Q: A methionine, surrounded by other methionines and a valine, sits on a helical face of the target. What is this protein, and what binds against it in the model?

A: It is an HTH hxlR-type domain-containing protein from Nitrososphaerota, possibly a single domain of it, paired with an 87-residue helical minibinder. Structures and outcomes here are computed, with no affinity measured.

Q: Here is the target: METEPKDVIVLGSIRRGRVKFSNIQSETKIAIDELNSILEELEKKNFITVEEKNGLFGKKIKLKITEEGSMELDRKIIHIQNKWKEMQSIYQSGDKQKLQEKMEENKSLLPTMMFFGMMDMVMFSMMFSMMGIGMSDYVSQESMPDGGTDGGGTDGGGFDFDIGF

And the starting binder: ELEKLKKKFRDIFRKLKKKYVSEKPKNKEDAFKELKKFKKNMEKEIEEKAESGELDEDDVLDAESEFRNYILDFLVLLNEKVLELEQ

The two are predicted to dock like this:
């Protein structure tokens, strides 16, 4: 079972346009000390650059991915994407036991697949329906601000799909 | 702007959960159709607010991330509900 590739997620966050440390930390949920270590390693490998810009009230730090970093990210993305494609193929073949084995094998990669938009979320849900098991053991608990029961201030109750445009 | 949009997402997903998960068993395919329509509409709204300047680039990424998390959460709960009913 492969461990979660945190450096790949950090590189991806930066390539998507996250240039501030706080936004990367919030998006990735990586502890501050660990994120600093990952960023230092990525800079040493020349996968990212750190730019300092002076604002009116202090320094602004801007992170950018390099061409070498982007190529490394692509290699890692292709590897992980092939894992998703394998599960998709197994699902289409109908082999429940093999799908469950592969899903367990790839469990630590699922957050990365979701981050990069590799998986069809509806098909992912249908894989669990075919296996007859719940998704909760395979999906990381996201820190969702879903207070479900704290409906205070819900003046947007007019939300339905017909409001659209 | 960002917080108003996040509240909008939460309210819609609360209603979807009520309709398809908490109350009476519902057809999973109908839930998928409604989810896809909602996804399209919200992606368009994010794009429009980005073009108008109401959301900056970080706000757009935050909104997209939160929206994906709500979709995932809804699908997890729906999957668990369907499993309970098939017993």
């Amino acid at each position: 079972m492969e461990t979660e590739p945190k450096d790949v997620i950090v590189l991806g966050s930066i390539r998507r346009g996250r240039v501030k440390f706080s936004n990367i930390q919030s998006e990735t949920k990586i502890a501050i000390d660990e994120l600093n270590s990952i960023l230092e390693e990525l800079e040493k490998k020349n996968f990212i650059t750190v730019e300092e810009k002076n604002g009116l009230f202090g320094k602004k730090i801007k992170l950018k991915i390099t061409e070498e970093g982007s190529m490394e990210l692509d290699r890692k993305i292709i590897h992980i994407q092939n894992k998703w494609k394998e599960m998709q193929s197994i699902y289409q073949s109908g082999d429940k036991q093999k799908l469950q084995e592969k899903m367990e094998e790839n469990k630590s990669l699922l957050p990365t697949m979701m981050f990069f938009g590799m998986m069809d979320m509806v098909m992912f849900s249908m894989m669990f329906s075919m296996m007859g098991i719940g998704m909760s053991d395979y999906v990381s608990q996201e820190s969702m601000p879903d207070g479900g029961t704290d409906g205070g201030g819900t003046d947007g109750g007019g939300f339905d799909f017909d409001i659209g445009f | 702007e960002l917080e108003k949009l996040k509240k909008k997402f939460r309210d819609i997903f609360r209603k979807l959960k009520k309709k398809y998960v908490s109350e009476k068993p519902k057809n999973k395919e109908d839930a998928f159709k409604e989810l896809k329509k909602f996804k399209k509409n919200m992606e368009k709204e994010i794009e429009e607010k980005a073009e108008s300047g109401e959301l900056d680039e970080d706000d757009v990424l935050d909104a997209e991330s939160e929206f994906r998390n709500y979709i995932l959460d809804f699908l997890v709960l729906l999957n668990e509900k369907v499993l309970e009913l098939e017993q």

Each step changes the parent sequence, the best binder so far. What does Phe38Gln, in the binder's second helix, do?

A: Predicted binding is greatly improved, and Gln38 joins the parent sequence. Neither side chain holds a steady target contact, so the cause is unclear. The pose shifts: binder Asn69 gains a hydrogen bond to target Ser143's backbone and binder Tyr70 meets target Pro145, while binder Glu80 loses its bond to target Ser136.

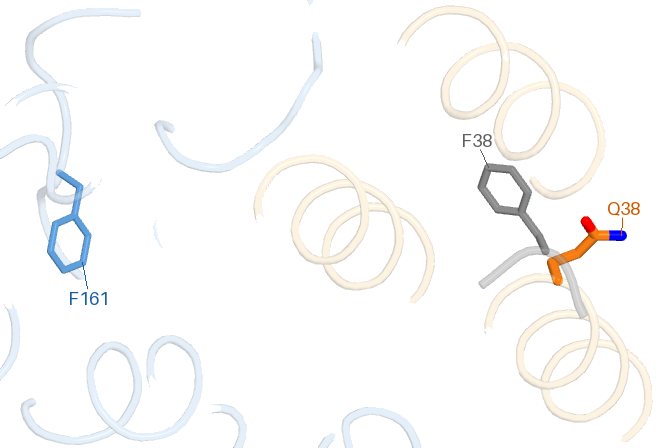
Phe38Gln near target Phe161, with the old side chain gray, the new one orange and target residues blue. Dashes in these pictures mark polar contacts in a single prediction; some don't hold up in repeat predictions, and the text doesn't count them.

Q: What about Leu61Tyr, in the third helix?

A: It ranks lower, so Leu61 stays. Leucine lies against target Arg16 and Arg18, whereas tyrosine keeps only Arg16. The larger ring may displace the helix, since binder Leu72 also loses target Met121.

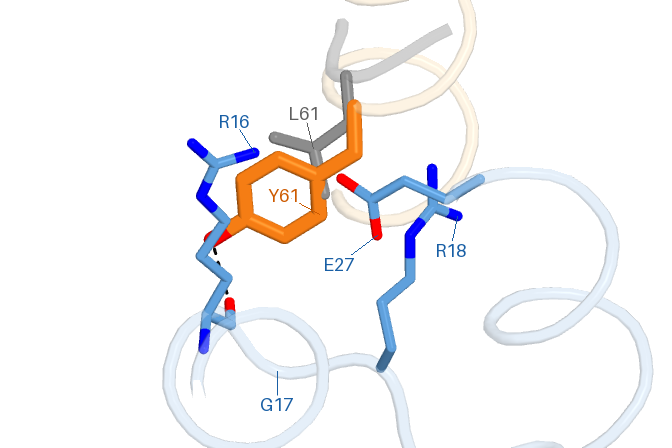
Leu61Tyr with target Arg16, Gly17, Arg18 and Glu27.

Q: And Leu72Asp, further along that helix?

A: Computed binding goes down sharply, and the step is discarded. Leu72 nestles among target Met114, Met121, Val139 and Met144; with aspartate, no reliable complex is predicted. Burying a charge among these nonpolar side chains is probably costly.

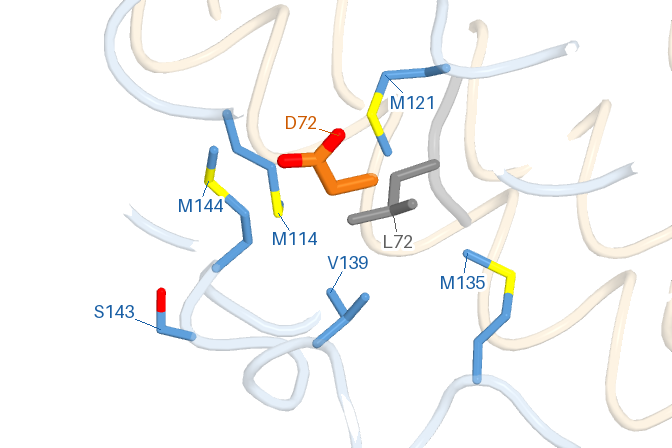
Leu72Asp with target Met114, Met121, Val139 and Met144.

Q: How do Arg10Lys, Arg68Glu, Leu72Lys and Leu75Ile fare together?

A: They underperform badly in silico and are dropped. No dependable pose remains to show whether Glu68 relieves the like-charge pairing of binder Arg68 with target Arg16. Lys72 again brings charge to the methionine patch, a plausible cause, though no substitution is isolated.

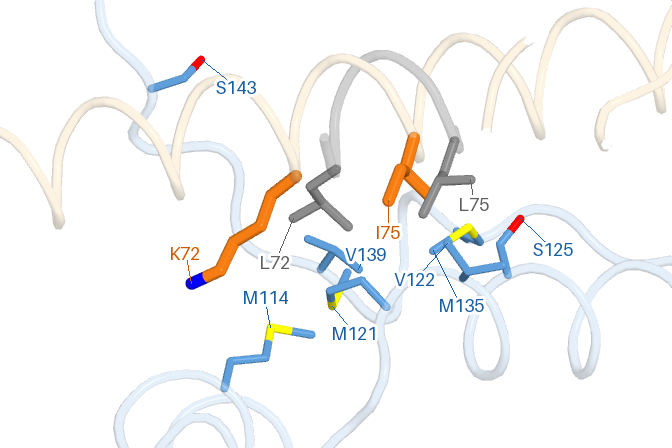
Leu72Lys and Leu75Ile with target Met114, Met121, Ser125 and Val139.

Q: What does Leu75Lys do alone?

A: Predicted affinity is far lower, so Leu75 remains. Leucine rests on target Met121 and Ser125, while the lysine variant cannot be placed with confidence. This spot seems poorly suited to a charged tip.

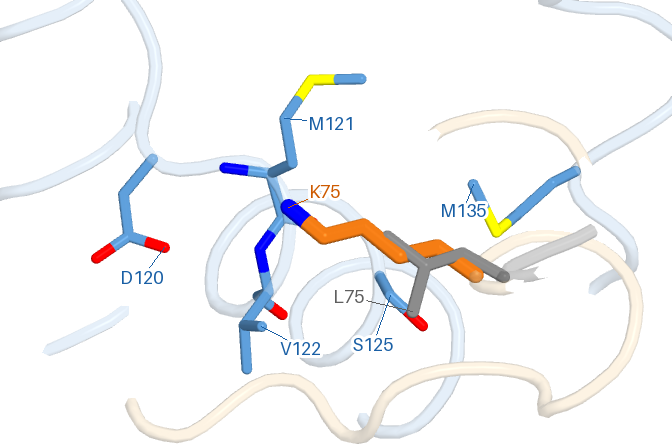
Leu75Lys, laid onto the earlier design's pose, with target Met121, Val122, Ser125 and Met135.

Q: What about Lys26Leu in a loop, with Phe32Tyr and Lys36Arg in the second helix?

A: This variant ranks higher, and all three are carried forward. In a shifted pose, Tyr32 retains phenylalanine's packing on target Val122 and Met126 and adds a hydrogen bond to Ser125. Arg36 forms a salt bridge with target Asp120 and leans on Val122, where lysine had no steady partner. Position 26 has no lasting contact either way. The new polar pairings may help, but the credit is shared.

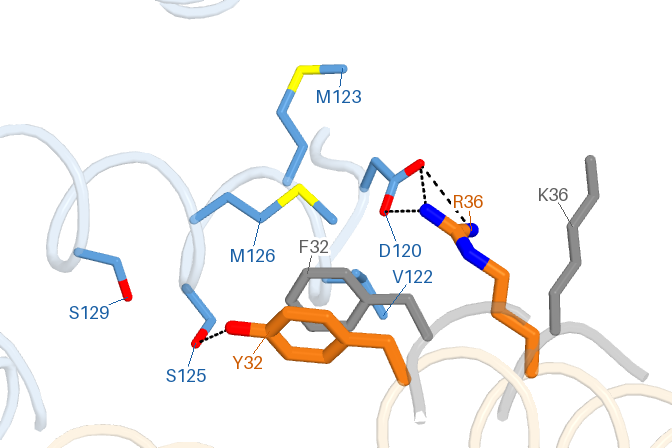
Phe32Tyr and Lys36Arg with target Asp120, Val122, Ser125 and Met126.

Q: What follows from Arg36Tyr?

A: Predicted binding is reduced, and Arg36 is kept. Tyrosine still touches target Val122, but offers Asp120 a hydrogen bond in place of the salt bridge. Binder Tyr32 also loses its bond to target Ser125. Arginine's charge and reach likely suit this edge better.

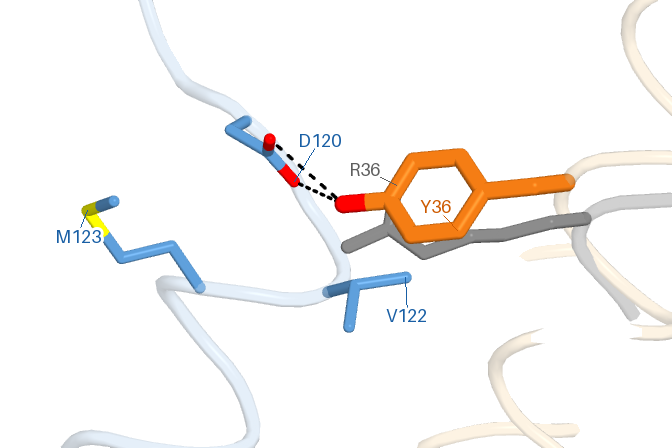
Arg36Tyr with target Asp120, Val122 and Met123.

Q: And Gln38Gly, Leu61Ser and Leu75Phe combined?

A: They rank far lower, yield no trustworthy pose and are set aside. Serine is too short to reproduce Leu61's packing on the target arginines, phenylalanine may crowd Leu75's place by target Met121, Ser125 and Met135, and glycine can destabilize a helix. Any of these could contribute.

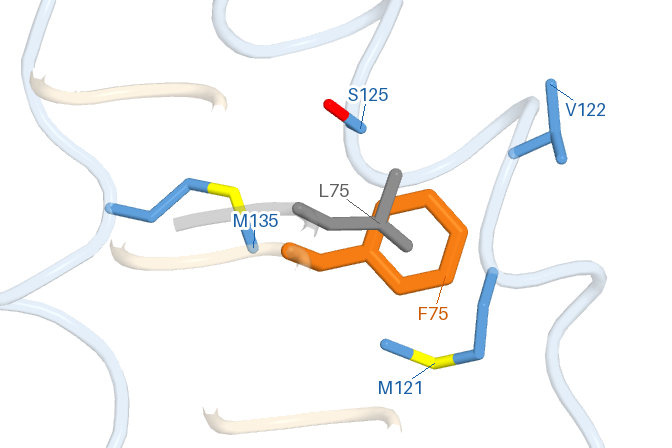
Leu75Phe with target Met121, Val122, Ser125 and Met135.

Q: Does Asp11Lys, in the first helix, change anything?

A: Predicted binding is essentially unchanged, and Asp11 stays. Aspartate has no steady partner; lysine, in a shifted pose, touches target Asp155 without forming a salt bridge. That contact apparently adds little.

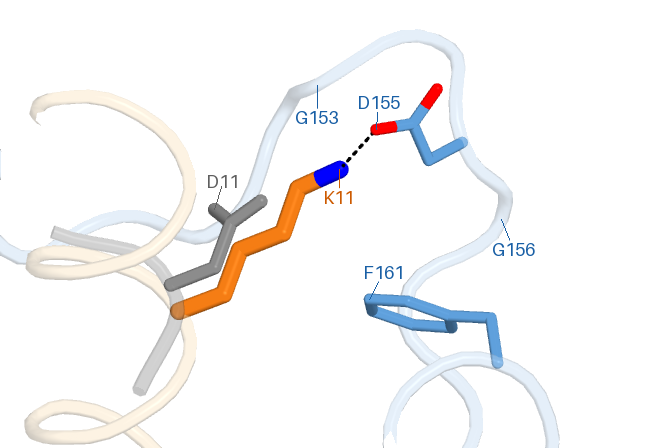
Asp11Lys with target Gly153, Asp155, Gly156 and Phe161.

Q: How about Ile12Val, Leu16Val, Arg36Met and Tyr70Ile?

A: Computed binding goes down steeply, so none is adopted. Met36 loses the salt bridge to target Asp120 and only grazes Val122. Val12 gives up target Phe165, Ile70 gives up Pro145, and position 16 has no steady contact before or after. The pose moves too, and the damage cannot be assigned to one substitution.

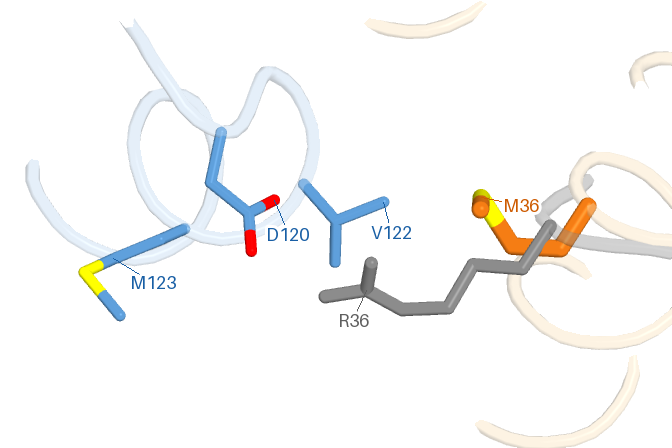
Arg36Met with target Asp120, Val122 and Met123.

Q: What happens with Asp58Gln, in the third helix?

A: It ranks about level, leaving Asp58 in place. Aspartate forms a salt bridge with target Arg18 and a hydrogen bond with Asn23. Glutamine instead hydrogen-bonds to Arg18 and lies against it, which suggests that a neutral polar partner can suffice.

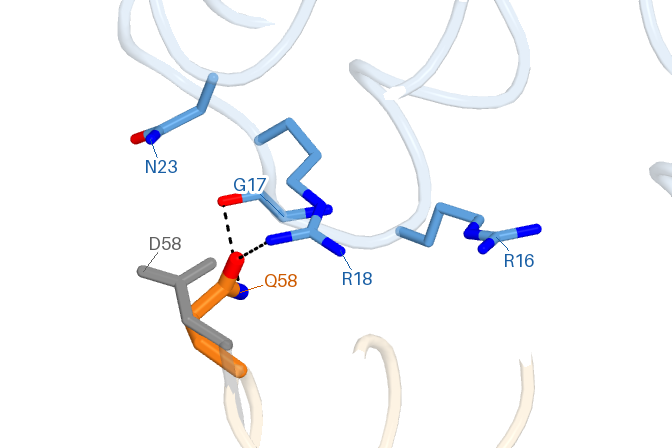
Asp58Gln with target Arg16, Arg18 and Asn23.

Q: And Gln38Lys?

A: Predicted affinity is about the same, and Gln38 stays. Glutamine just brushes target Ile163, and lysine has no steady contact in its shifted pose. Since both serve, the earlier gain may owe more to removing phenylalanine than to adding glutamine.

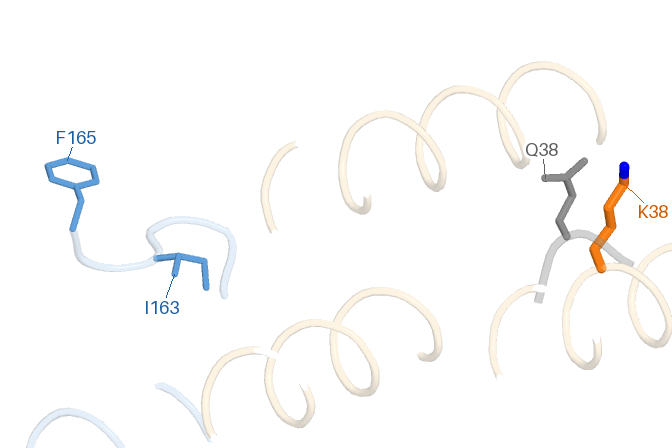
Gln38Lys with target Ile163 and Phe165.

Q: What do Arg14Phe, Lys15Ile and Leu75His do together?

A: The variant underperforms by a wide margin in silico and is dropped. His75 keeps leucine's neighbours and adds target Val122, but the pose moves, and binder Asn69 and Tyr70 lose target Ser143 and Pro145. The first-helix substitutions remove only faint contacts. Histidine may be too polar or rigid here, though it is not tested alone.

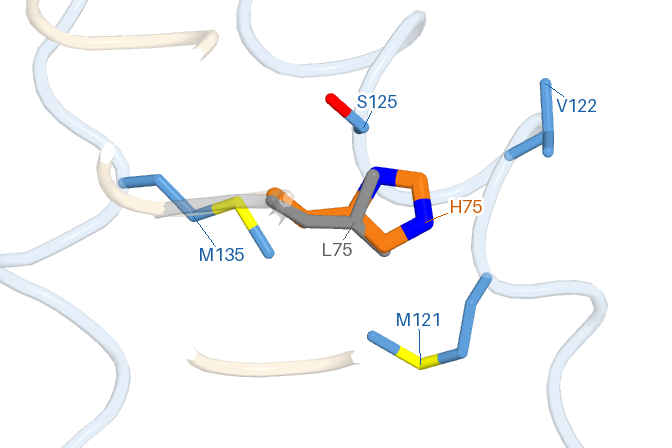
Leu75His with target Met121, Val122, Ser125 and Met135.

Q: What about Asp58Glu, Ser65Asn, Asn69Asp and Tyr70Arg, all in the third helix?

A: Together they outperform the parent sequence in silico and replace it. Glu58 keeps the salt bridge to target Arg18 but loses Asn23. Asn65 hydrogen-bonds to target Arg16 and Glu27, where serine had no steady partner. Asp69 trades target Ser143 for Met144 and a backbone hydrogen bond to Gln141. Arg70 lies on Met144 and bonds to the backbone of Pro145, which tyrosine only rested against.

In the new pose, binder Arg14 also pairs with target Asp155, while binder Val76 loses target Ser136 and Val139. The wider polar network may explain the gain, but no single substitution can claim it.

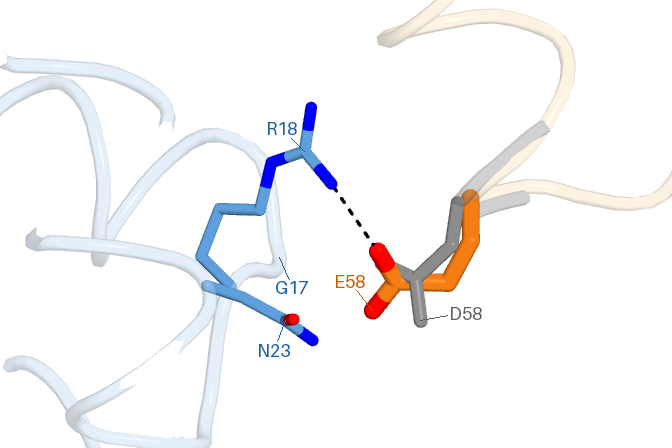
Asp58Glu with target Gly17, Arg18 and Asn23.

Q: And Ile12Val by itself?

A: Computed binding holds roughly steady, and Ile12 is retained. Both side chains touch target Phe159. Binder Arg14's salt bridge and the contacts with target Gln141 disappear at little apparent cost, so they may be dispensable.

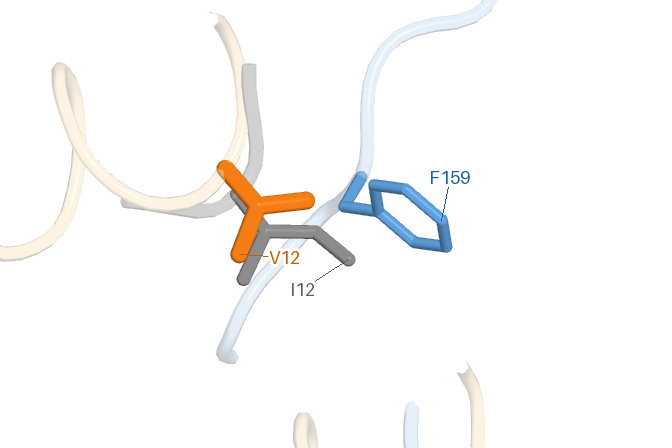
Ile12Val with target Phe159.

Q: Which design comes out best?

A: The one combining Lys26Leu, Phe32Tyr, Lys36Arg, Phe38Gln, Asp58Glu, Ser65Asn, Asn69Asp and Tyr70Arg. It ranks far higher than the start, and its interface is predicted with confidence.

Its sequence: ELEKLKKKFRDIFRKLKKKYVSEKPLNKEDAYKELRKQKKNMEKEIEEKAESGELDEEDVLDAENEFRDRILDFLVLLNEKVLELEQ

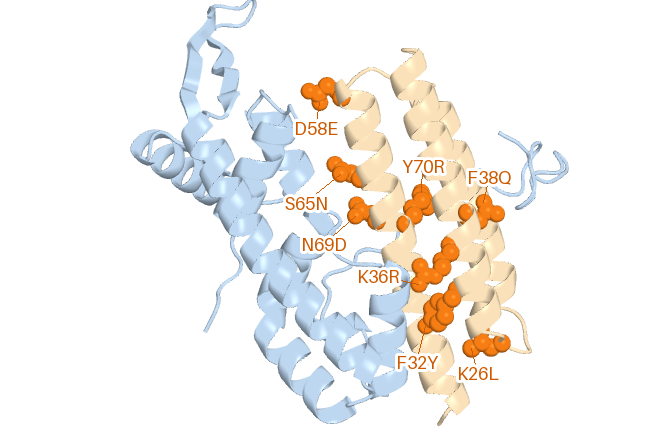
The final complex, target pale blue and binder pale orange, with side chains that differ from the start as orange spheres.

Q: What does this target want from a binder?

A: The predictions favor leucines at binder positions 72 and 75 against the methionine-rich patch around target Met121. Beside it, they favor Tyr32 across target Val122, Ser125 and Met126, and Arg36 paired with target Asp120. At target Arg16 and Arg18, they favor Leu61 flanked by acidic or polar residues at 58, 62 and 65. Binder Asp69 and Arg70 hold the target loop around Met144, though their support, like that for Tyr32 and Asn65, comes from grouped substitutions. Position 38 does well with glutamine or lysine.

The predictions argue against charge at 72 or 75, tyrosine at 36 or 61, and phenylalanine at 38.